Shaping a minibinder against a polyketide cyclase family protein

The target is a polyketide cyclase/dehydrase/lipid transport protein from Actinophytocola: MRVIHTETEIHAAPAAVWAVLIDFAAYPEWNPFITDAEGKLAVGETLTLRMLLGGEKEQTFTPEVRSVRENAELRWLGALRWSWLFSGEHRFALSTVGDGTRLEQSEVFRGVLVPLLRTTIDQTERDFRTLNAALKERVESA

The starting binder has 71 residues: QDFDDDDDDEASEKLVERAVRRLIKKYKRSGDDDDRGRRVRREAEELMRFIFADSATPESLRRMWDYIRNQ

A model of the two together, with the target as the first chain:
Amino acid sequence: MRVIHTETEIHAAPAAVWAVLIDFAAYPEWNPFITDAEGKLAVGETLTLRMLLGGEKEQTFTPEVRSVRENAELRWLGALRWSWLFSGEHRFALSTVGDGTRLEQSEVFRGVLVPLLRTTIDQTERDFRTLNAALKERVESA
Amino acid sequence: QDFDDDDDDEASEKLVERAVRRLIKKYKRSGDDDDRGRRVRREAEELMRFIFADSATPESLRRMWDYIRNQ
């Protein structure tokens, strides 16, 4: 098991951050990591996400939604074909800090490939930071 | 993808399981930071990317595994 965790402070209320985060139709406009997102955002639903890994390689993921807590948390679980092989539970969490928001983006990686995929996991952590910066810019310039 | 139970998916899973077991064995015989260990990690990355491809089949996985095994 490996956990990656990133965070940033966004100078806007959690509701403003949430509105951008759940607006999947707008992702191609601002999101440098999840370049397209489709599906119903409800627990148990399957999403189709197009991710640009390291800014270079596009991959499609079909995770299952695990949590949708308005203004607070979005979580989904994806697996590489079989969960024993490689899975990732992706989480966005929003909390209030002063007049702004603490955004946390994290993932729990599980499966037998985890020790062998350090390059992929390290790159994912960097891609999370890139997403965080773009989300901050989108929300704050609104 | 996670819910497929067809015969092709089961065959693919068995091939991938064998490939992964061999990669783990190679990795245990090498260090994380030595050239052999880095090569095994690169092979695991290649296998992962191949499995993400929508067209992965038992036949194509076997060809990929044969390529990885001979590197």
């Amino acid at each position: 098991m490996r956990v990656i965790h990133t965070e940033t402070e966004i100078h806007a209320a959690p509701a403003a951050v949430w509105a951008v985060l759940i607006d999947f139709a707008a992702y191609p406009e601002w999101n440098p990591f999840i370049t397209d997102a489709e599906g119903k955002l409800a627990v148990g639903e399957t999403l189709t996400l197009r991710m640009l890994l390291g800014g270079e390689k596009e991959q499609t993921f079909t995770p299952e939604v695990r949590s949708v807590r308005e203004n607070a948390e979005l979580r989904w679980l994806g697996a590489l074909r079989w969960s024993w092989l490689f899975s990732g539970e992706h989480r966005f969490a929003l909390s209030t800090v002063g007049d702004g928001t603490r955004l946390e983006q994290s993932e729990v990686f599980r499966g037998v490939l985890v020790p062998l995929l350090r390059t992929t996991i390290d790159q994912t952590e960097r891609d999370f930071r890139t997403l965080n910066a773009a989300l901050k810019e989108r929300v704050e310039s609104a | 993808q996670d819910f497929d139970d067809d015969d092709d998916d089961e065959a693919s899973e068995k091939l991938v399981e064998r490939a992964v077991r061999r990669l783990i064995k190679k990795y245990k015989r090498s260090g994380d930071d030595d050239d052999r260990g880095r090569r095994v990690r690169r092979e695991a990355e290649e296998l992962m990317r191949f499995i993400f491809a929508d067209s992965a089949t038992p036949e194509s996985l076997r060809r990929m595994w044969d390529y990885i095994r001979n590197q």

The site is largely hydrophobic. The binder's first helix lies against target W82, W84 and L85, and its second crosses target L116, L117 and L80 to reach Q59 and F61. Target K57, R81 and R118 add positive charge.

All structures and changes in binding here are predictions, and none has been measured. Each variant mutates the parent sequence, the best binder up to that point, and is compared with it.

We begin with E17→F + R41→A + E45→S. E17 rests on target W84 and R41 on target L116, while E45 touches target L117 and hydrogen bonds to T120. The combination is predicted to be deleterious. F17 still meets W84, but A41 only grazes the target, and S45 loses L117 and the bond to T120's backbone. The shorter side chains probably cover too little surface.

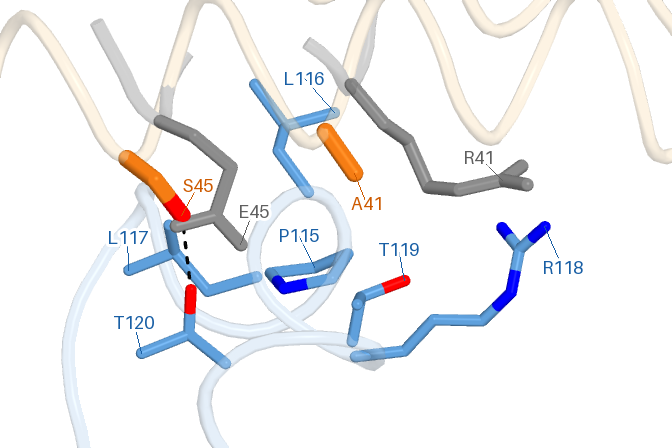
E45→S and R41→A beside target L116, L117 and T120, with old side chains gray, new ones orange and target residues blue. Here and below, any dashes link polar atoms that lie close in one sampled model; a bond that most other predictions lack is treated as absent in the text.

Next comes D9→E + E17→R + A53→N. D9 forms a salt bridge with target R81 and hydrogen bonds to W82, E17 lies on target W84, and A53 has no steady partner. These mutations are expected to help, and all three enter the parent sequence. E9 keeps the old interactions and also leans against R81, R17 stays on W84, and N53 is unengaged here. Arginine may suit a tryptophan ring better than glutamate does, though no single mutation can be credited.

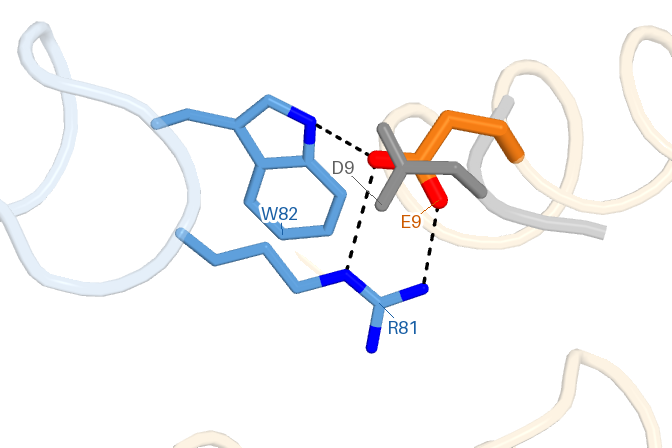
D9→E beside target R81 and W82.

In E13→V + Y27→D, the old glutamate touches target W82 and W84, hydrogen bonding to the latter, and the tyrosine covers target L116. The pair is expected to hurt. V13 touches both tryptophans but cannot make the hydrogen bond. D27 gains a salt bridge to target R118, which apparently does not repay the loss of that bond or the aromatic ring.

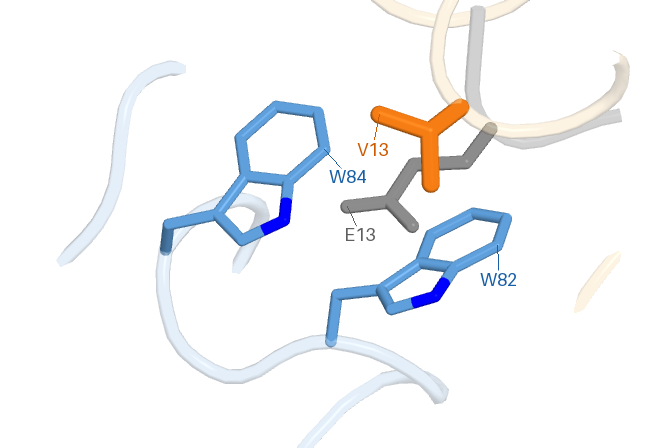
E13→V beside target W82 and W84.

Now consider V16→W + E45→Q. V16 nestles against target W82 and L85, and E45 meets target L117 and T120. This is predicted to be strongly deleterious, and the binder can no longer be placed reliably. Tryptophan may be too large for the valine's space, although the glutamine could contribute.

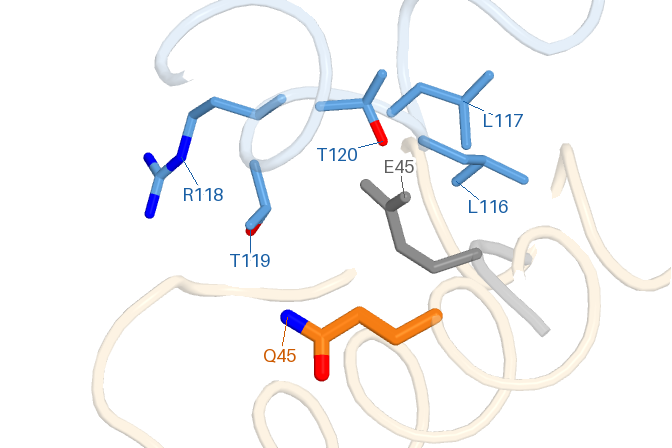
E45→Q near target L117 and T120, superimposed on the parent's pose.

E9→M + A44→I changes the acid that engages target R81 and W82, and the alanine facing target L116. It is expected to hurt badly, with no dependable model of the complex. Methionine cannot form the salt bridge, and branched isoleucine may crowd a close approach to L116.

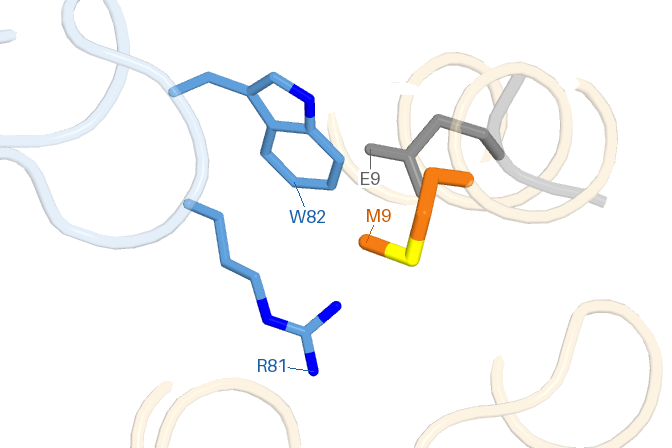
E9→M beside target R81 and W82.

R49→M + F52→L alters the second helix, where R49 sits near the similarly charged target K57, and F52 touches target Q59, F61 and L80. The prediction is beneficial, so both mutations are carried forward. M49 lies against Q59, L52 retains the phenylalanine's partners, and binder I51 shifts from target R81 to W82. Relief of charge repulsion is a plausible reason, though leucine may also fit better.

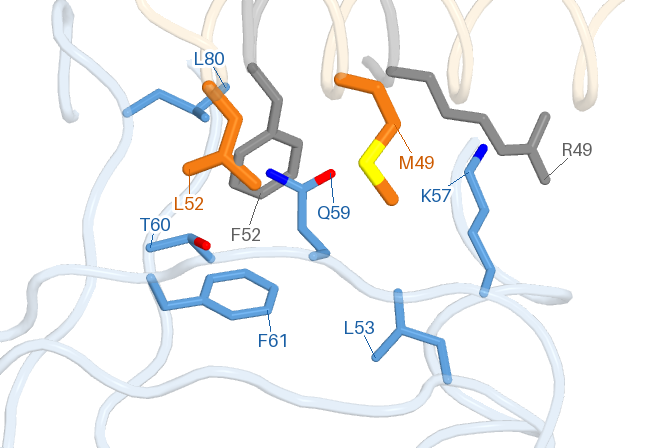
F52→L and R49→M among target K57, Q59, F61 and L80.

L52→T + A56→Y replaces that new leucine, still against target Q59, F61 and L80, and a loop alanine whose backbone hydrogen bonds to target R81. A large deleterious effect is predicted. Y56 touches and hydrogen bonds to R81, but T52 reaches only L80, and binder M48 and I51 lose hydrophobic contacts. Threonine seems too small and polar for this patch.

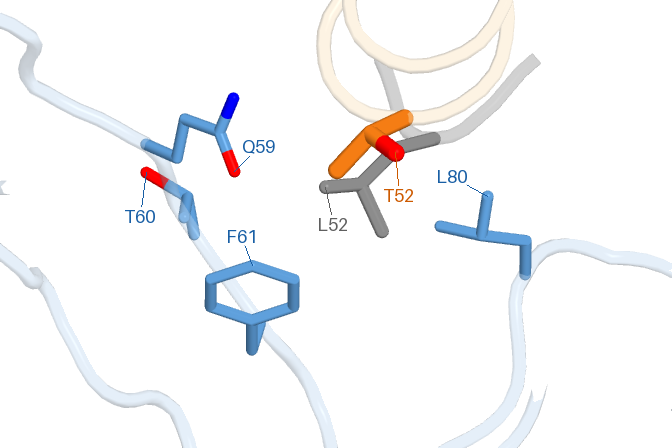
L52→T beside target Q59, F61 and L80.

Take R17→Q + M48→E + I51→V. R17 lies on target W84, M48 among target L80, F86 and L117, and I51 against target L80 and W82. Together they are expected to hurt severely, leaving the binding arrangement uncertain. Burying a charge at 48 among nonpolar side chains is the likeliest cost, perhaps compounded by shortening 51.

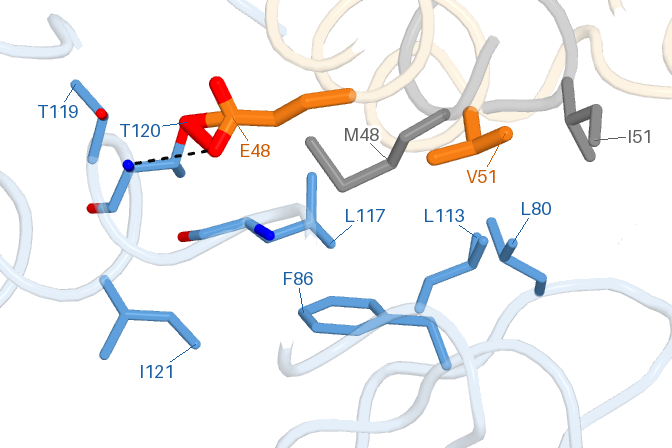
M48→E and I51→V near target L80, F86 and L117.

With R17→M + D32→S + N53→Y, the starting contacts are R17 on target W84, a salt bridge from loop residue D32 to target R118, and a hydrogen bond that N53 now makes to target Q59. This variant is predicted to be deleterious. M17 stays on W84, but S32 only brushes R118, Y53 finds no lasting partner, and binder L52 loses Q59. The missing polar interactions could account for it.

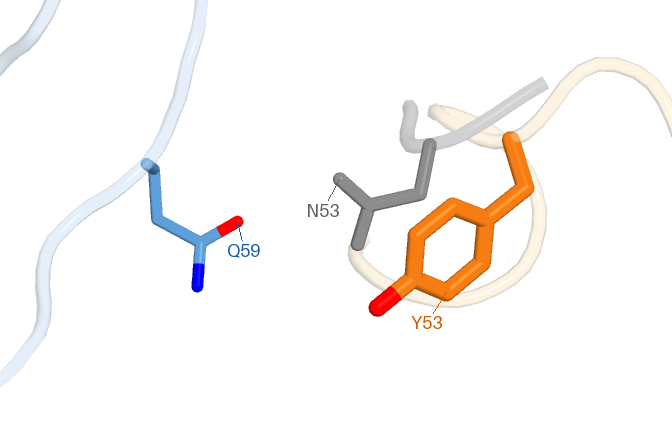
N53→Y beside target Q59.

E9→D + R22→E shortens the acid at target R81 and W82, and reverses a charge that has no steady target contact. The predicted effect is neutral, and the parent sequence stays. D9 keeps the salt bridge while losing W82, which suggests that either acid can serve here.

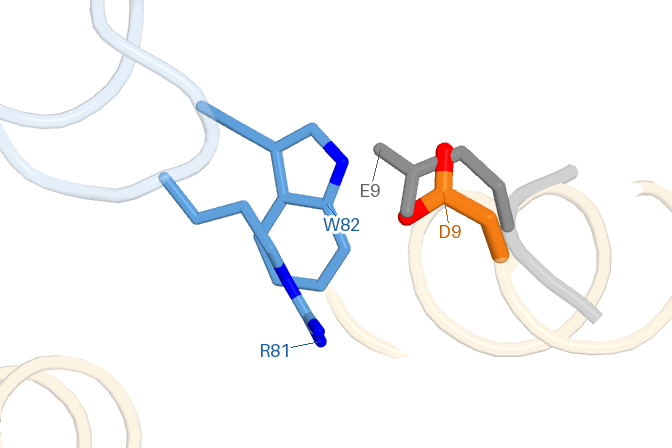
E9→D beside target R81 and W82.

R17→A + M49→L swaps residues resting on target W84 and Q59, respectively. This too is predicted to be neutral and is not adopted. A17 hardly reaches W84, while L49 touches target K57 and Q59. Unless the effects cancel, arginine's contact at 17 is dispensable, and leucine can stand in at 49.

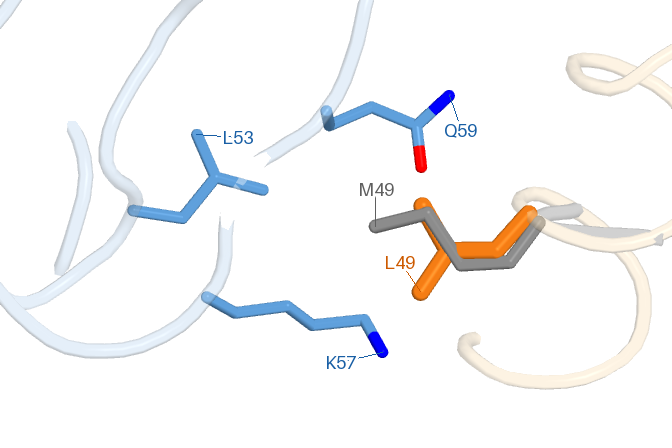
M49→L near target L53, K57 and Q59.

In R17→E + Y27→V, the arginine leaves its place on target W84 and the tyrosine its place on target L116. We expect this to hurt. Both replacements retain those partners, but binder R41 loses target L116 and binder E45 loses target L117. Valine may support this region less well than a broad ring, or glutamate may be unfavorable at 17.

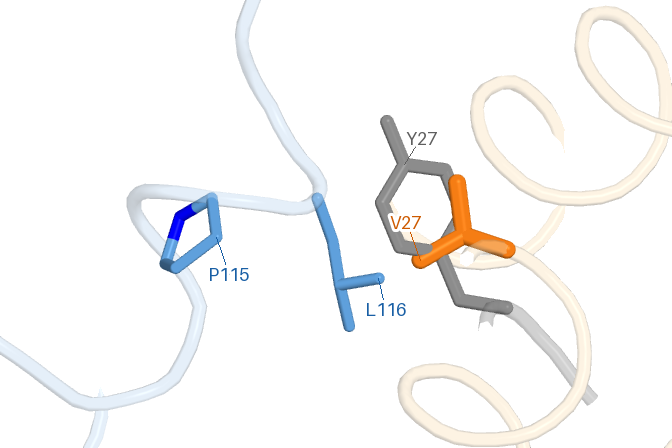
Y27→V beside target P115 and L116.

R41→F + M48→Q replaces an arginine touching target L116, near the positive R118, and the methionine among target L80, F86 and L117. The outcome is predicted to be deleterious. F41 keeps L116 and removes the like-charge pairing, but Q48 loses F86. As with glutamate, a polar group at 48 seems poorly matched to these surroundings.

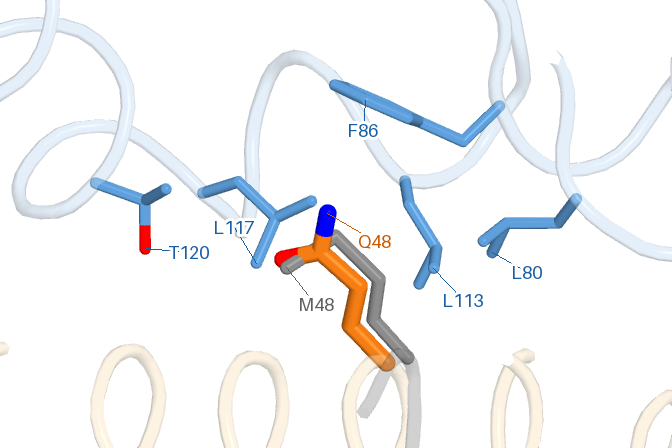
M48→Q among target L80, F86 and L117.

I24→A + A56→S involves an isoleucine that just grazes target L116, and the alanine whose backbone bonds to target R81. It is predicted to be highly deleterious, and no trustworthy placement emerges. Those modest contacts do not explain so large an effect; the binder's own fold may be disturbed.

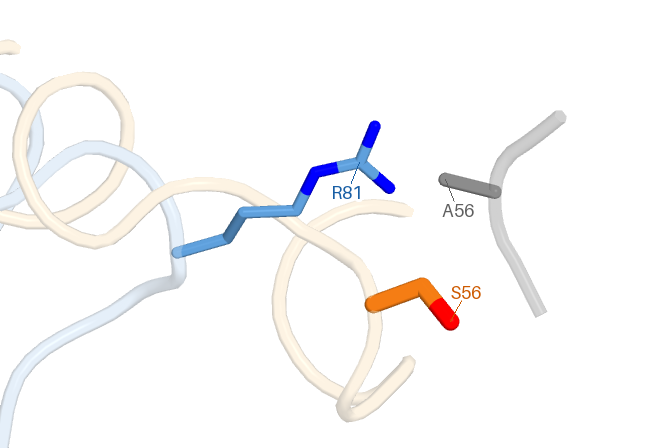
A56→S beside target R81, superimposed on the parent's pose.

Then there is S12→I + R41→N. S12 touches target W82, and R41 lies on target L116 near R118. The pair is predicted to be neutral, leaving the parent sequence in place. I12 stays on W82, and N41 hydrogen bonds to the target backbone from R118 to T120. Binder E45 gains a salt bridge to target K57 but loses L117, and binder D32 loses its bridge to R118. The gains and losses appear to balance.

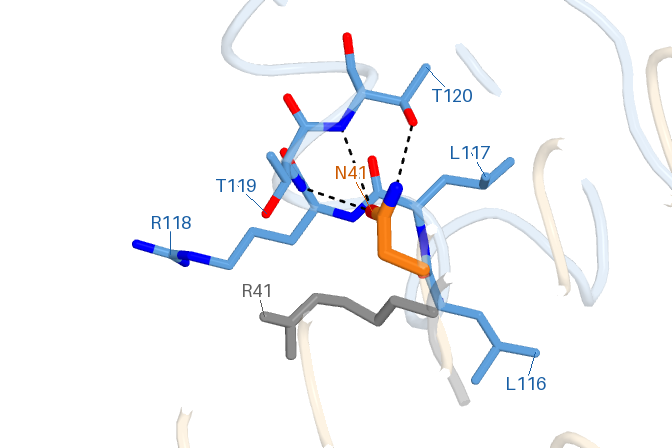
R41→N beside target L116, L117, R118, T119 and T120.

E13→Q + E45→D makes conservative changes to the glutamates that hydrogen bond to target W84 and T120, with E45 also touching L117. They are expected to hurt. Q13 preserves its bond, but D45 loses L117 and the T120 backbone, and binder R41 and I51 each lose a contact. As with serine, short reach at 45 is a likely weakness.

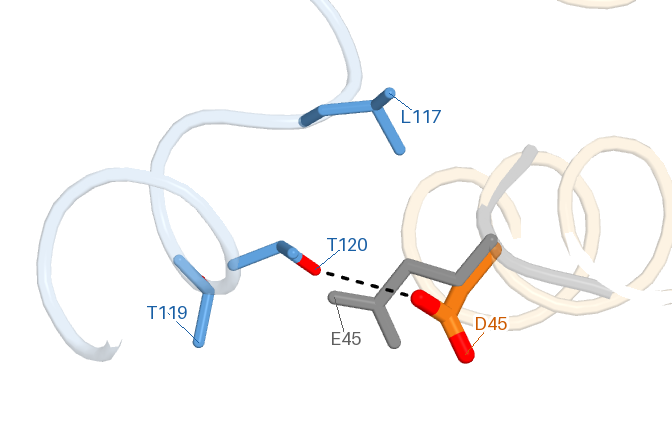
E45→D near target L117, T119 and T120.

A44→F + E45→Q changes neighbors, one facing target L116 and the other L117 and T120. The prediction is strongly deleterious, with no reliable bound structure. This again suggests little room at 44. However, glutamine at 45 has now appeared in two such variants, so its share remains unresolved.

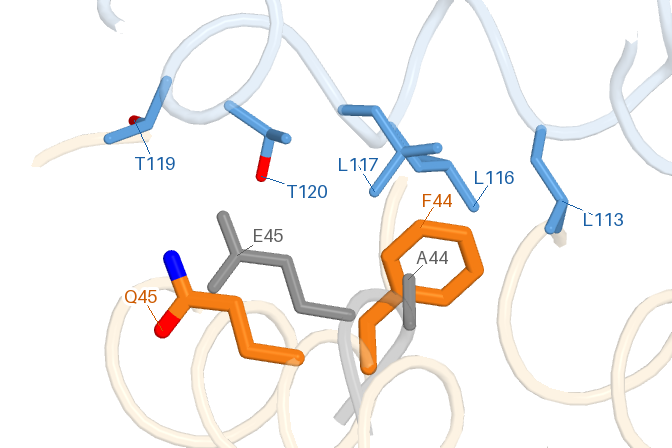
A44→F and E45→Q near target L116, L117 and T120.

R17→V + E45→L puts nonpolar residues where arginine touches target W84 and glutamate engages target L117 and T120. The change is predicted to be neutral and is not retained. V17 meets W84, and L45 holds L117 without hydrogen bonding to T120. Hydrophobic contact can apparently substitute for those bonds.

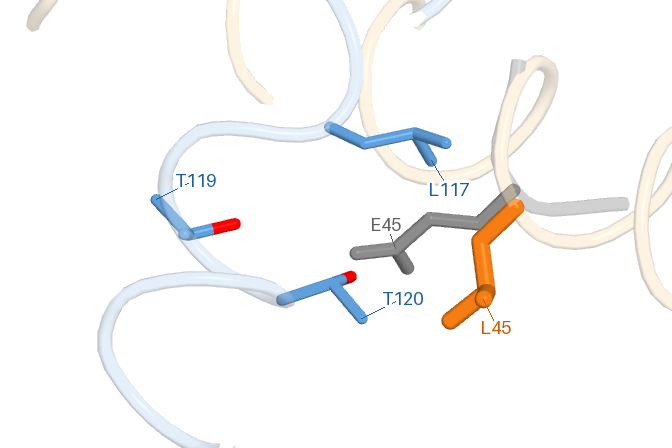
E45→L near target L117, T119 and T120.

I24→F + W65→Y replaces the isoleucine that skims target L116 and a third-helix tryptophan with no steady target contact. This is predicted to be beneficial, and both mutations are kept. F24 spreads across target V112, P115 and L116, while Y65 stays unengaged. Binder V20 loses target L113, and binder D32 its salt bridge. The ring's wider hydrophobic coverage is the likely advantage, though it is not tested alone.

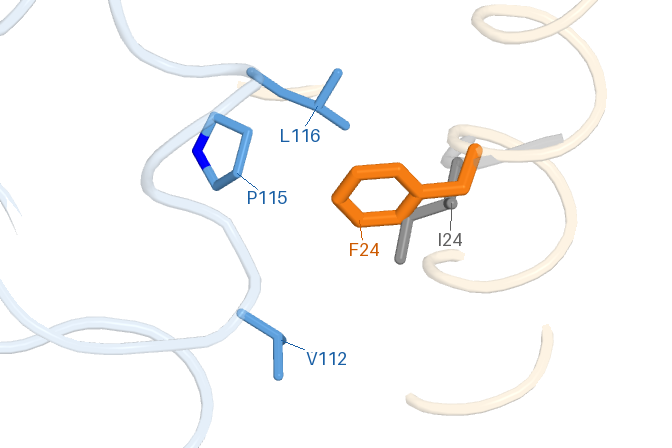
I24→F beside target V112, P115 and L116.

That variant is the best overall. It carries D9→E + E17→R + I24→F + R49→M + F52→L + A53→N + W65→Y, has a confidently modelled interface, and is predicted to bind far better than the starting design.

Its sequence is: QDFDDDDDEEASEKLVRRAVRRLFKKYKRSGDDDDRGRRVRREAEELMMFILNDSATPESLRRMYDYIRNQ

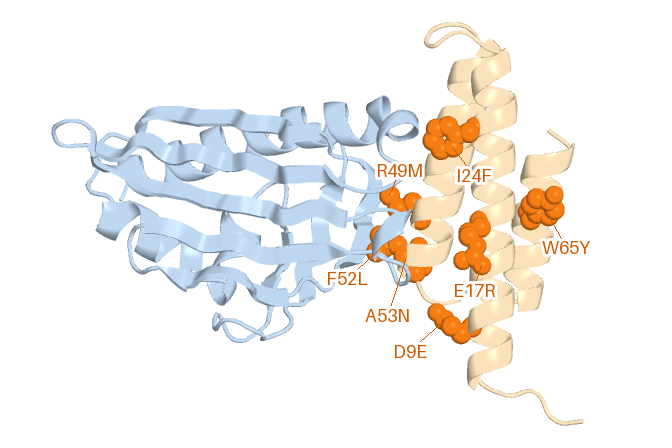
The final complex, with the target pale blue, the binder pale orange, and side chains that differ from the start as orange spheres.

So what does this target want? Because mutations come in groups, each preference is an inference. On the first helix, the predictions favor an acid at binder position 9 for target R81, glutamate at 13 and compact valine at 16 against target W82 and W84, and aromatic rings at 24 and 27 around target L116. Position 17 accepts arginine, alanine or valine.

On the second helix, they favor small alanine at 44 and a hydrophobic group of M48, I51 and L52 around target L80. Position 45 does best with glutamate or leucine reaching target L117, position 49 with methionine or leucine near target K57, and position 53 with asparagine available to target Q59.

The predictions argue against bulk at binder positions 16 and 44, polar residues at 48 and 52, short side chains at 24, 27 and 45, and positive charge at 49. Alanine at 56 is best left alone. Overall they favor close hydrophobic coverage, and extra hydrogen bonds or salt bridges do not by themselves improve predicted binding.